Binding a helical face of a stress-response A/B barrel protein

A helix that displays alanine and glycine gives a binder few side chains to grip, so contact depends on close fit and on exposed backbone. That is the problem at this site on the stress-response A/B barrel domain-containing protein from Micrococcales, where small and nonpolar residues lie among charged ones. The binder is a nanobody.

Target sequence: MTLRHVVSWKLNGETREERDEQAARAIAAIEPLRESVPTVRALDVRRNELFDGDNFDVTLIADFDDAEGLAVYAGHSEHLPVVALMKQITAARAASDFTV

Starting nanobody: EVQLVESGGGLVQPGGSLTLSCAASGFTFSIFQMAWYRQAPGKKRELVAGVLDSGITFYMDSVKGRFTISRDNAKNSVYLQMNSLRAEDTAVYYCAAFTLGPDYDYPFYWGQGTLVTVSS

Structure prediction before any mutation:
Amino acid sequence: MTLRHVVSWKLNGETREERDEQAARAIAAIEPLRESVPTVRALDVRRNELFDGDNFDVTLIADFDDAEGLAVYAGHSEHLPVVALMKQITAARAASDFTV
Amino acid sequence: EVQLVESGGGLVQPGGSLTLSCAASGFTFSIFQMAWYRQAPGKKRELVAGVLDSGITFYMDSVKGRFTISRDNAKNSVYLQMNSLRAEDTAVYYCAAFTLGPDYDYPFYWGQGTLVTVSS
């Protein structure tokens, strides 16, 4: 059984260039969690490529065995600085968690 | 005002037991995930164990089988039973509260910590 964690962020930069810089920072901070958090089974984080301004800017898709694995990820010490960064650079966040 | 107040720390011999308690106030306790972290001198703060709002518990491998986390929503409290303590368990233990839900606000609250020393 796989629990899929999907998160999208709208970044708070006022220009496309600012949001691109913020997205690069977010992706660079999130990608290492694939290796550093033992419960992550898969992790993909991408910059939005279409409908800039309407769509959310960055999307994470991460897979875990179950809710316990997701909770370890959420509370993991390596994840905490990522939460702090995302709080500083986002205007909105949306999340869904479902089994696949 | 959010408060997380830890208690129960102290000096204990290797192989001994302690129960840590965390009393919470200032937020809706029943919808938060609760966790214990620890920080040994010179080390990063690390996750130890947690309990979801659903009651599902999780443990890091280093403590699994020795530590038990529980919560009491009626008392707004979370507990960590620590058995078979070892010298490497020596650390300041912190209570933390956070939510993983679909809420757009990600509050993460910390207590001030309680010291556990495992020594002869």

None of these binders has been made or tested; structures and binding effects alike are computed. Numbering is sequential along each chain and follows no antibody scheme.

Initially, the binder's CDR2 covers target Glu68, Ala71 and Val72, its CDR3 reaches target Ala74, Leu80 and Arg93, and its framework meets target Gly75, Ser77, Glu78 and Leu80. Each variant is built on, and compared with, the best design so far, called the current lead. All substitutions are in the binder.

1. D105E lengthens a CDR3 aspartate that has no lasting target contact. Computed against the starting design, the outcome is flat for binding, and Asp105 stays. Glu105 only grazes target Arg93, while binder Met60 gains contact with target Val72 and binder Leu100 leaves target Ala74.

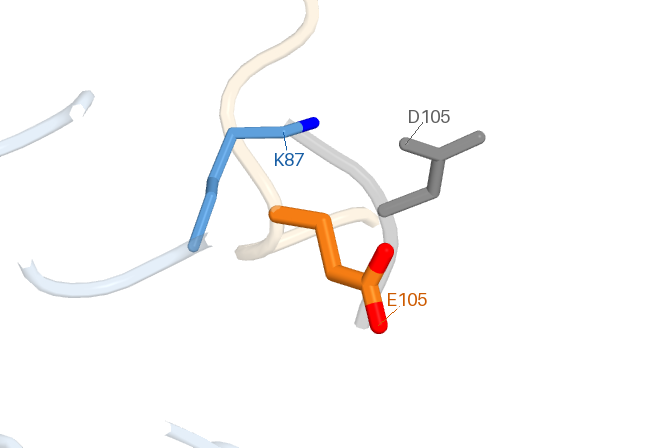
D105E beside target Lys87, with the old side chain gray, the new one orange and the target blue. The close-ups each come from a single predicted structure, whose polar contacts are dashed; only those that persist from model to model count as bonds in the text.

2. F58M/D103Y/F108W replaces Phe58, which lies against target Glu68, Ala71 and Val72; Asp103, which grazes target Arg93; and Phe108, which rests on target Leu80. Predicted recognition of the target is poorer, and the variant is dropped. No reliable pose emerges, so the cause cannot be assigned.

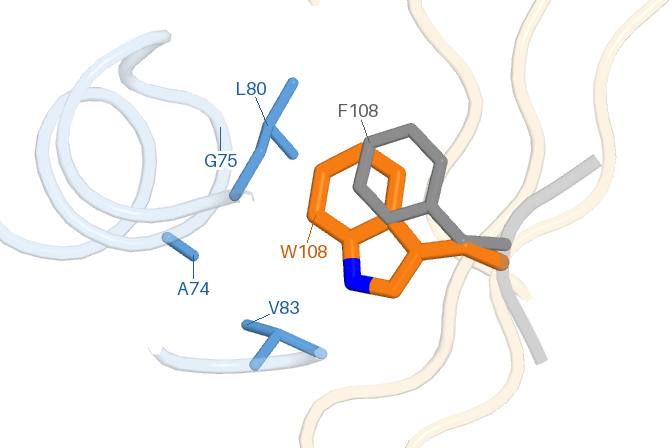
F108W with target Ala74, Gly75, Leu80 and Val83.

3. Y104S removes a CDR3 ring that lies against target Arg93. Swapping it in is expected to give a stronger binder, which becomes the current lead. Ser104 hardly reaches that arginine, and the salt bridge from binder Lys44 to target Glu78 and the hydrogen bond from binder Tyr106 to target Arg93 both disappear. The contacts do not explain the gain.

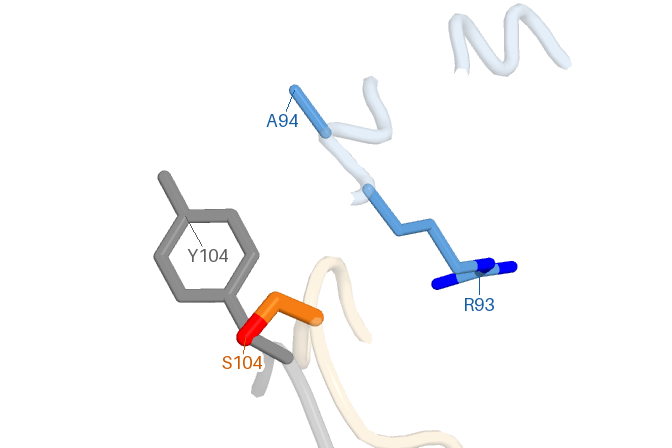
Y104S with target Arg93 and Ala94.

4. L100N puts an amide in place of a CDR3 leucine now resting on target Ala71. It weakens predicted binding, so Leu100 stays. Asn100 merely brushes target Arg93 and Asp97, probably a poor exchange for nonpolar contact with the helix.

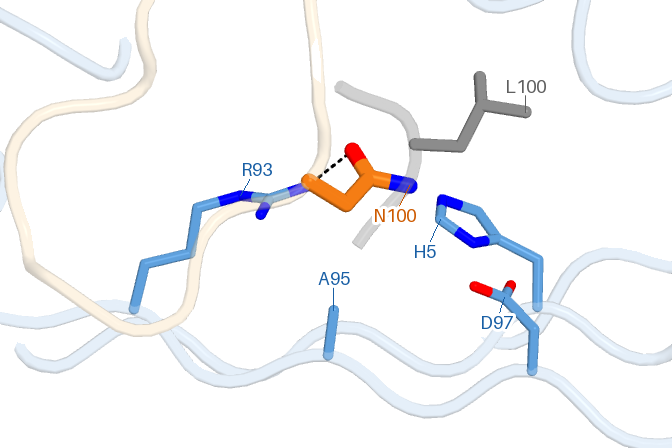
L100N with target His5, Arg93, Ala95 and Asp97, the old binder overlaid on the new pose.

5. I56S/F98Y/P102G changes CDR2 Ile56, which grazes target Glu68, and CDR3 Phe98 and Pro102, which respectively cover target Ala74 and brush target Arg93. Following these substitutions, the modelled complex is more stable, and all three are kept. Ser56 settles against target Glu68, while Tyr98 covers target Ala74 and Gly75 and hydrogen-bonds to the target backbone at Ala71. Binder Lys44 regains its salt bridge. A closer fit may be responsible, but no substitution is isolated.

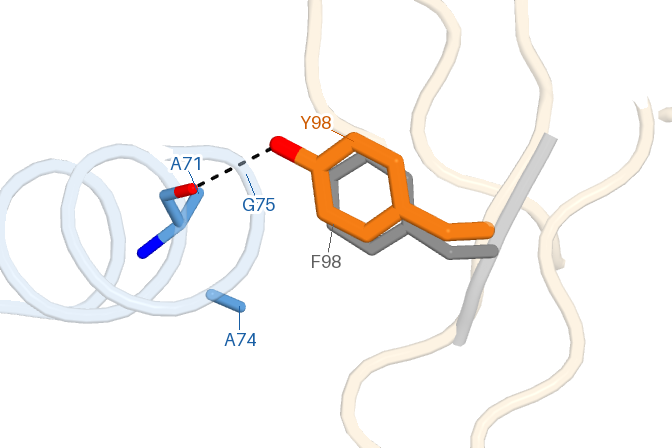
F98Y with target Ala71, Ala74 and Gly75.

6. L100D/G102N/S104V replaces Leu100, which lies on target Leu70 and Ala71, and two residues that skim target Arg93. Introduced into this binder, the set is a large predicted setback and is discarded. The complex cannot be modelled with confidence. A charge facing nonpolar residues is a plausible cause, consistent with L100N.

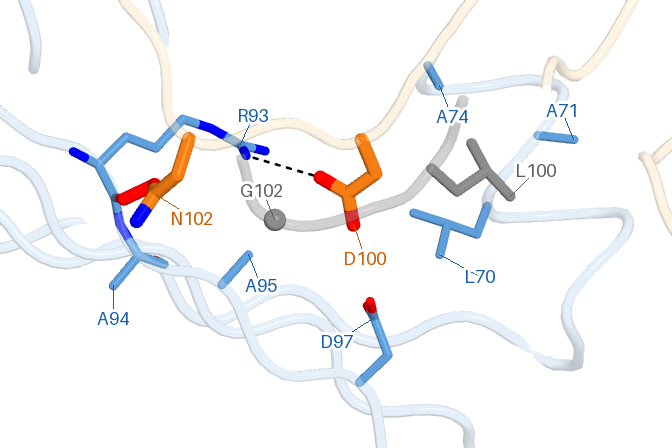
L100D/G102N with target Leu70, Ala71, Ala74 and Arg93, among others.

7. D103R/P107D reverses the charge of Asp103, marginally in contact with target Arg93, and replaces a CDR3 proline with no lasting contact. The computed outcome is positive for binding, making this the current lead. Neither new residue gains a contact, but the backbone of binder Tyr106 now hydrogen-bonds to target Lys87, suggesting an indirect effect through loop shape.

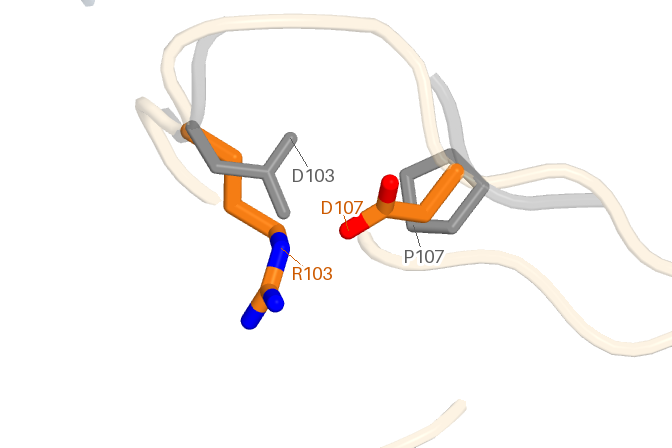
D103R/P107D, with no target residue near enough to draw.

8. G102W/Y106D alters Gly102, which skims target Arg93, and Tyr106, which lies against target Val83 and Arg93 and hydrogen-bonds to target Lys87 and Arg93. Modelled recognition is poorer, and the current lead stands. Trp102 adds no real contact, and Asp106 only brushes target Lys87. Losing the ring that spans helix and strand is the likely cost.

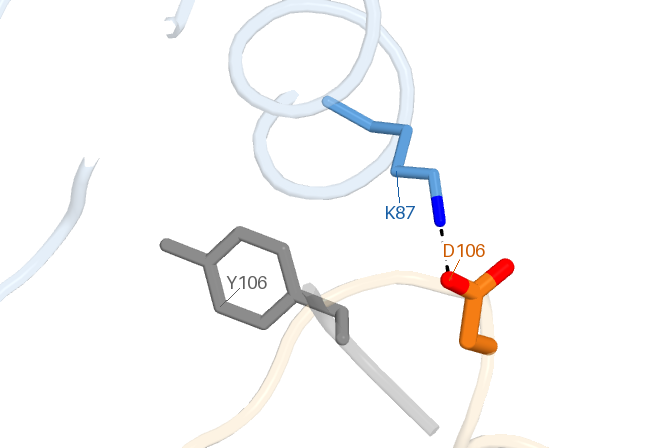
Y106D with target Lys87, the old binder overlaid on the new pose.

9. Y98H/G102T/R103K changes Tyr98, seated at target Ala71, Ala74 and Gly75, and two residues at the fringe of target Arg93. The swap is predicted to leave a much weaker binder and is not kept. His98 retains only target Ala74, and binder Tyr106 loses its hydrogen bonds, although the Lys103 backbone gains one to target Arg93. The smaller, more polar ring may cover the helix less well.

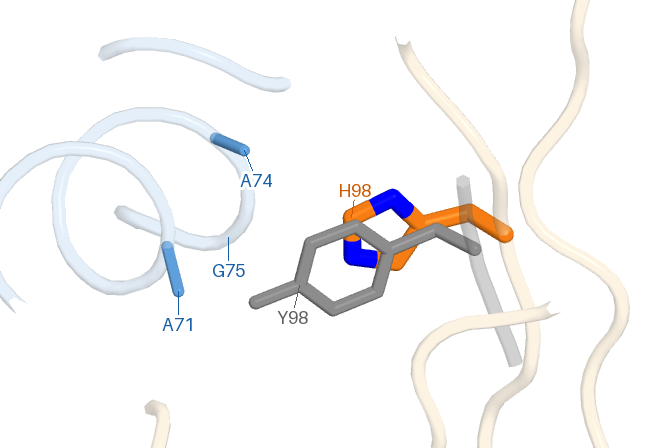
Y98H with target Ala71, Ala74 and Gly75.

10. S56K/T57R/Y98V replaces Ser56 and Thr57, which touch target Glu68 closely and faintly respectively, and Tyr98, which covers target Ala74 and Gly75. It greatly weakens computed binding and is dropped. Lys56 forms a salt bridge with target Glu68, but Val98 has no lasting contact and binder Leu100 leaves target Ala71. The new ion pair apparently cannot replace the lost packing.

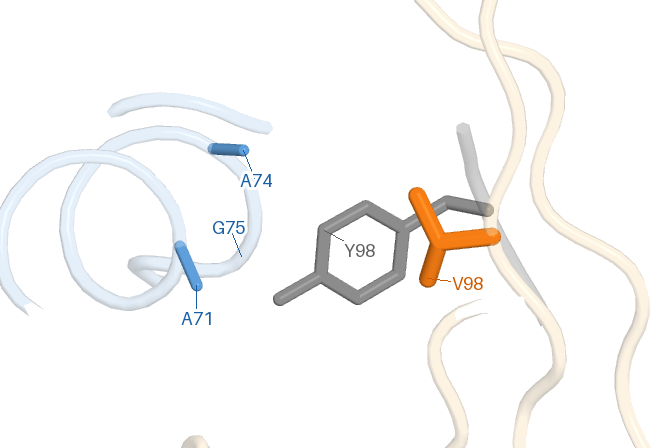
Y98V with target Ala71, Ala74 and Gly75.

11. F32Y/G102D/S104Y changes CDR1 Phe32, which has no stable contact, and Gly102 and Ser104, which graze target Arg93. The predicted complex is about equally stable, so the current lead stays. Neither tyrosine engages, and Asp102 only brushes target Arg93 and Ala95. These positions appear peripheral.

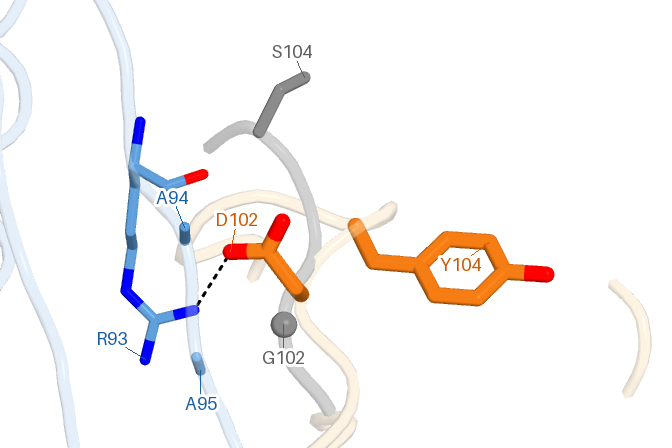
G102D/S104Y with target Arg93, Ala94 and Ala95.

12. L52Y/R103D enlarges CDR2 Leu52, nestled against target Ala67, Glu68 and Ala71, and returns Arg103, which skims target Arg93, to aspartate. The pair is a large setback for modelled binding and is discarded. No dependable pose is found. Tyrosine may be too bulky here, though the charge reversal could also contribute.

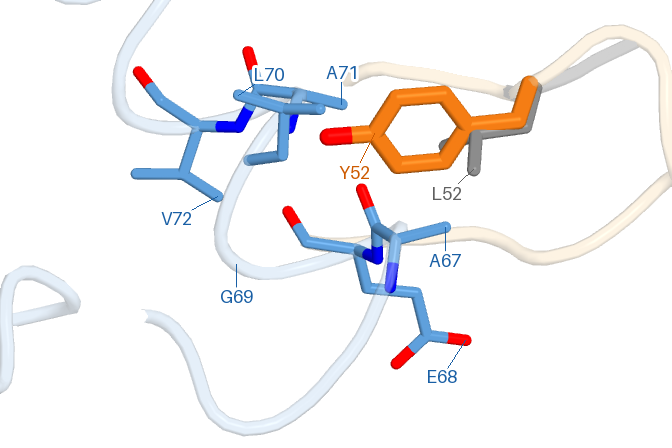
L52Y with target Ala67 through Val72, the variant overlaid on the earlier design's pose.

13. Q33T/S104D replaces CDR1 Gln33, which has no persistent contact, and Ser104, at the edge of target Arg93. Computed against the current lead, the outcome is positive for binding, and both substitutions carry forward. Neither new residue holds a target contact, so the reason remains unclear.

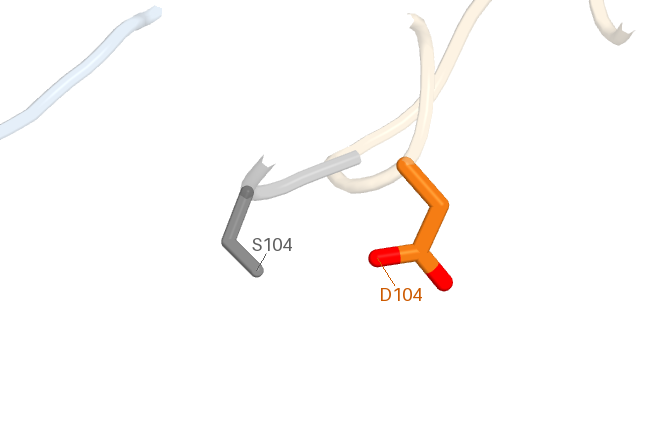
S104D, the old binder overlaid on the new pose, with no target residue near enough to draw.

14. F58L exchanges the CDR2 ring on target Ala71 and Val72 for a smaller aliphatic group. Predicted recognition is poorer, so Phe58 stays. Leu58 touches the same residues, but binder framework residues Arg45, Leu47 and Met60 lose contacts with target Ser77, Gly75 and Val72 respectively. The ring probably helps seat the neighboring framework.

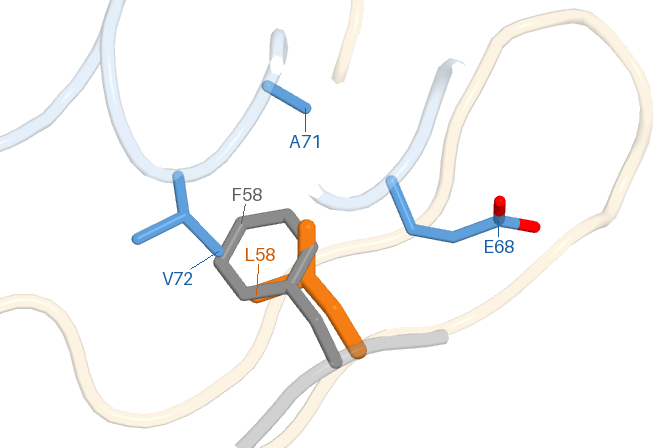
F58L with target Glu68, Ala71 and Val72.

15. L52M/Y98M/F108S replaces Leu52 (on target Ala67, Glu68 and Ala71), Tyr98 (on target Ala71, Ala74 and Gly75) and Phe108 (on target Gly75 and Leu80). The swap is expected to leave a far weaker binder and is not kept. Met52 loses target Ala67, Met98 only grazes target Gly75, and Ser108 disengages. Lost packing likely outweighs a new salt bridge from binder Asp107 to target Lys87.

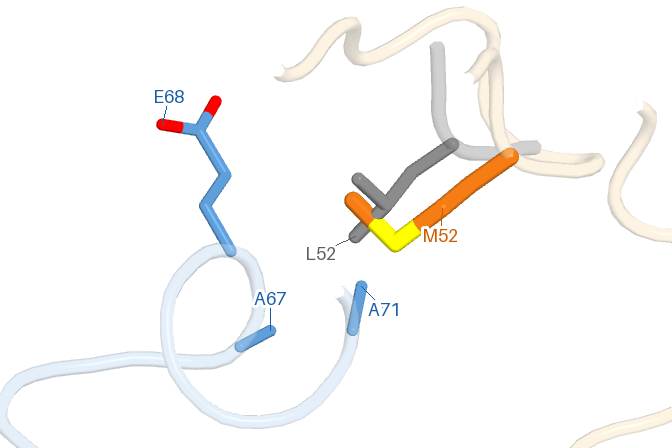
L52M with target Ala67, Glu68 and Ala71.

16. D53S/Y98F changes CDR2 Asp53, which has no lasting contact, and removes the hydroxyl from Tyr98, a hydrogen-bond partner of target Ala71. Predicted binding is essentially unchanged, and the current lead stands. Phe98 loses that bond but still covers target Ala74 and Gly75, while binder Asp105 meets target Lys87. The ring seems to matter more than its hydroxyl.

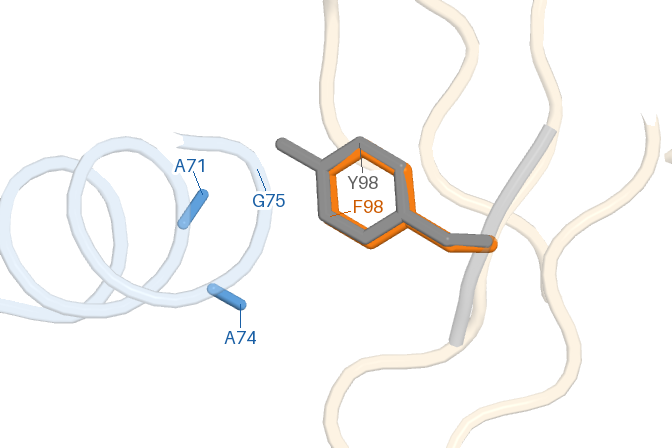
Y98F with target Ala71, Ala74 and Gly75.

17. L52F/F58V enlarges Leu52, on target Ala67, Glu68 and Ala71, and shrinks Phe58, on target Ala71 and Val72. The modelled complex is far less stable, and the pair is dropped. Phe52 keeps only target Ala71, Val58 scarcely reaches target Glu68, and binder Arg45, Leu47 and Ser56 lose contacts. Shape, beyond hydrophobicity alone, appears to matter here.

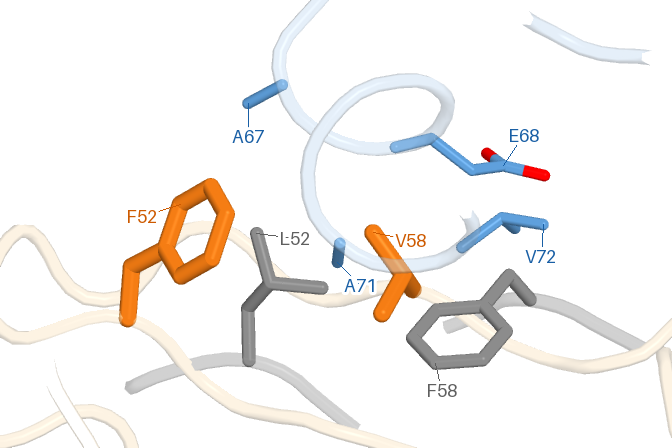
L52F/F58V with target Ala67, Glu68, Ala71 and Val72.

18. T57V/F58D replaces Thr57, which brushes target Glu68, and Phe58, which covers target Ala71 and Val72. The pair is a large predicted setback and is discarded. No trustworthy pose results. Aspartate would plausibly both uncover the nonpolar patch and repel target Glu68.

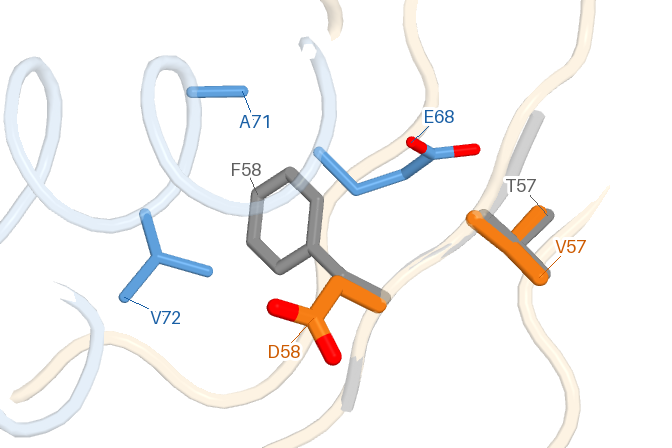
T57V/F58D with target Glu68, Ala71 and Val72, the variant overlaid on the earlier design's pose.

The best design overall is variant 13, which carries Q33T/I56S/F98Y/P102G/D103R/Y104D/P107D relative to the start. It is predicted to bind far better than the starting nanobody, with a confidently modelled interface.

Final sequence: EVQLVESGGGLVQPGGSLTLSCAASGFTFSIFTMAWYRQAPGKKRELVAGVLDSGSTFYMDSVKGRFTISRDNAKNSVYLQMNSLRAEDTAVYYCAAYTLGGRDDYDFYWGQGTLVTVSS

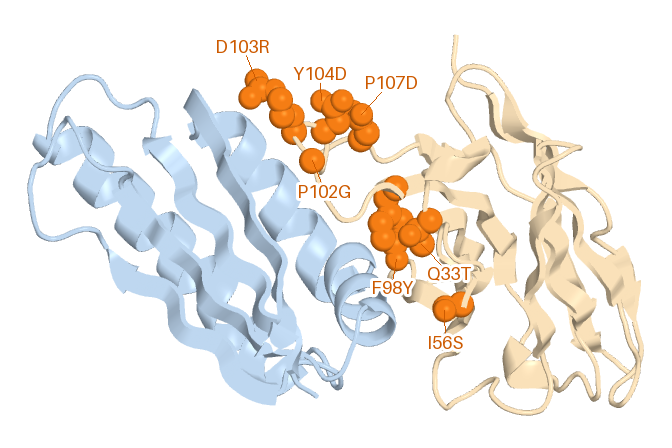
The final complex, with the target pale blue, the binder pale orange and side chains that differ from the start as orange spheres.

The predictions favor well-fitted nonpolar side chains over the target's small helical residues. In CDR2, this means leucine at binder position 52, against target Ala67, Glu68 and Ala71, and phenylalanine at 58, over target Ala71 and Val72. In CDR3, it means tyrosine or phenylalanine at 98, over target Ala74 and Gly75, and leucine at 100, on target Ala71. Binder Tyr106 spans target Val83, Met86, Lys87 and Arg93, and binder Phe108 covers target Gly75 and Leu80. Of these preferences, only those at 58 and 100 rest on single substitutions.

Polar contacts border this core in the final model: binder Ser56, Tyr37, Arg45, Lys44 and Asp105 pair with target Glu68, Gly75, Ser77, Glu78 and Arg93 respectively. Binder positions 102 to 104 touch little and seem more open to change. The predictions disfavor variants that shrink the core rings, put an aromatic at 52, place a small polar or charged residue at 58, 100 or 106, or gain a salt bridge at the expense of packing.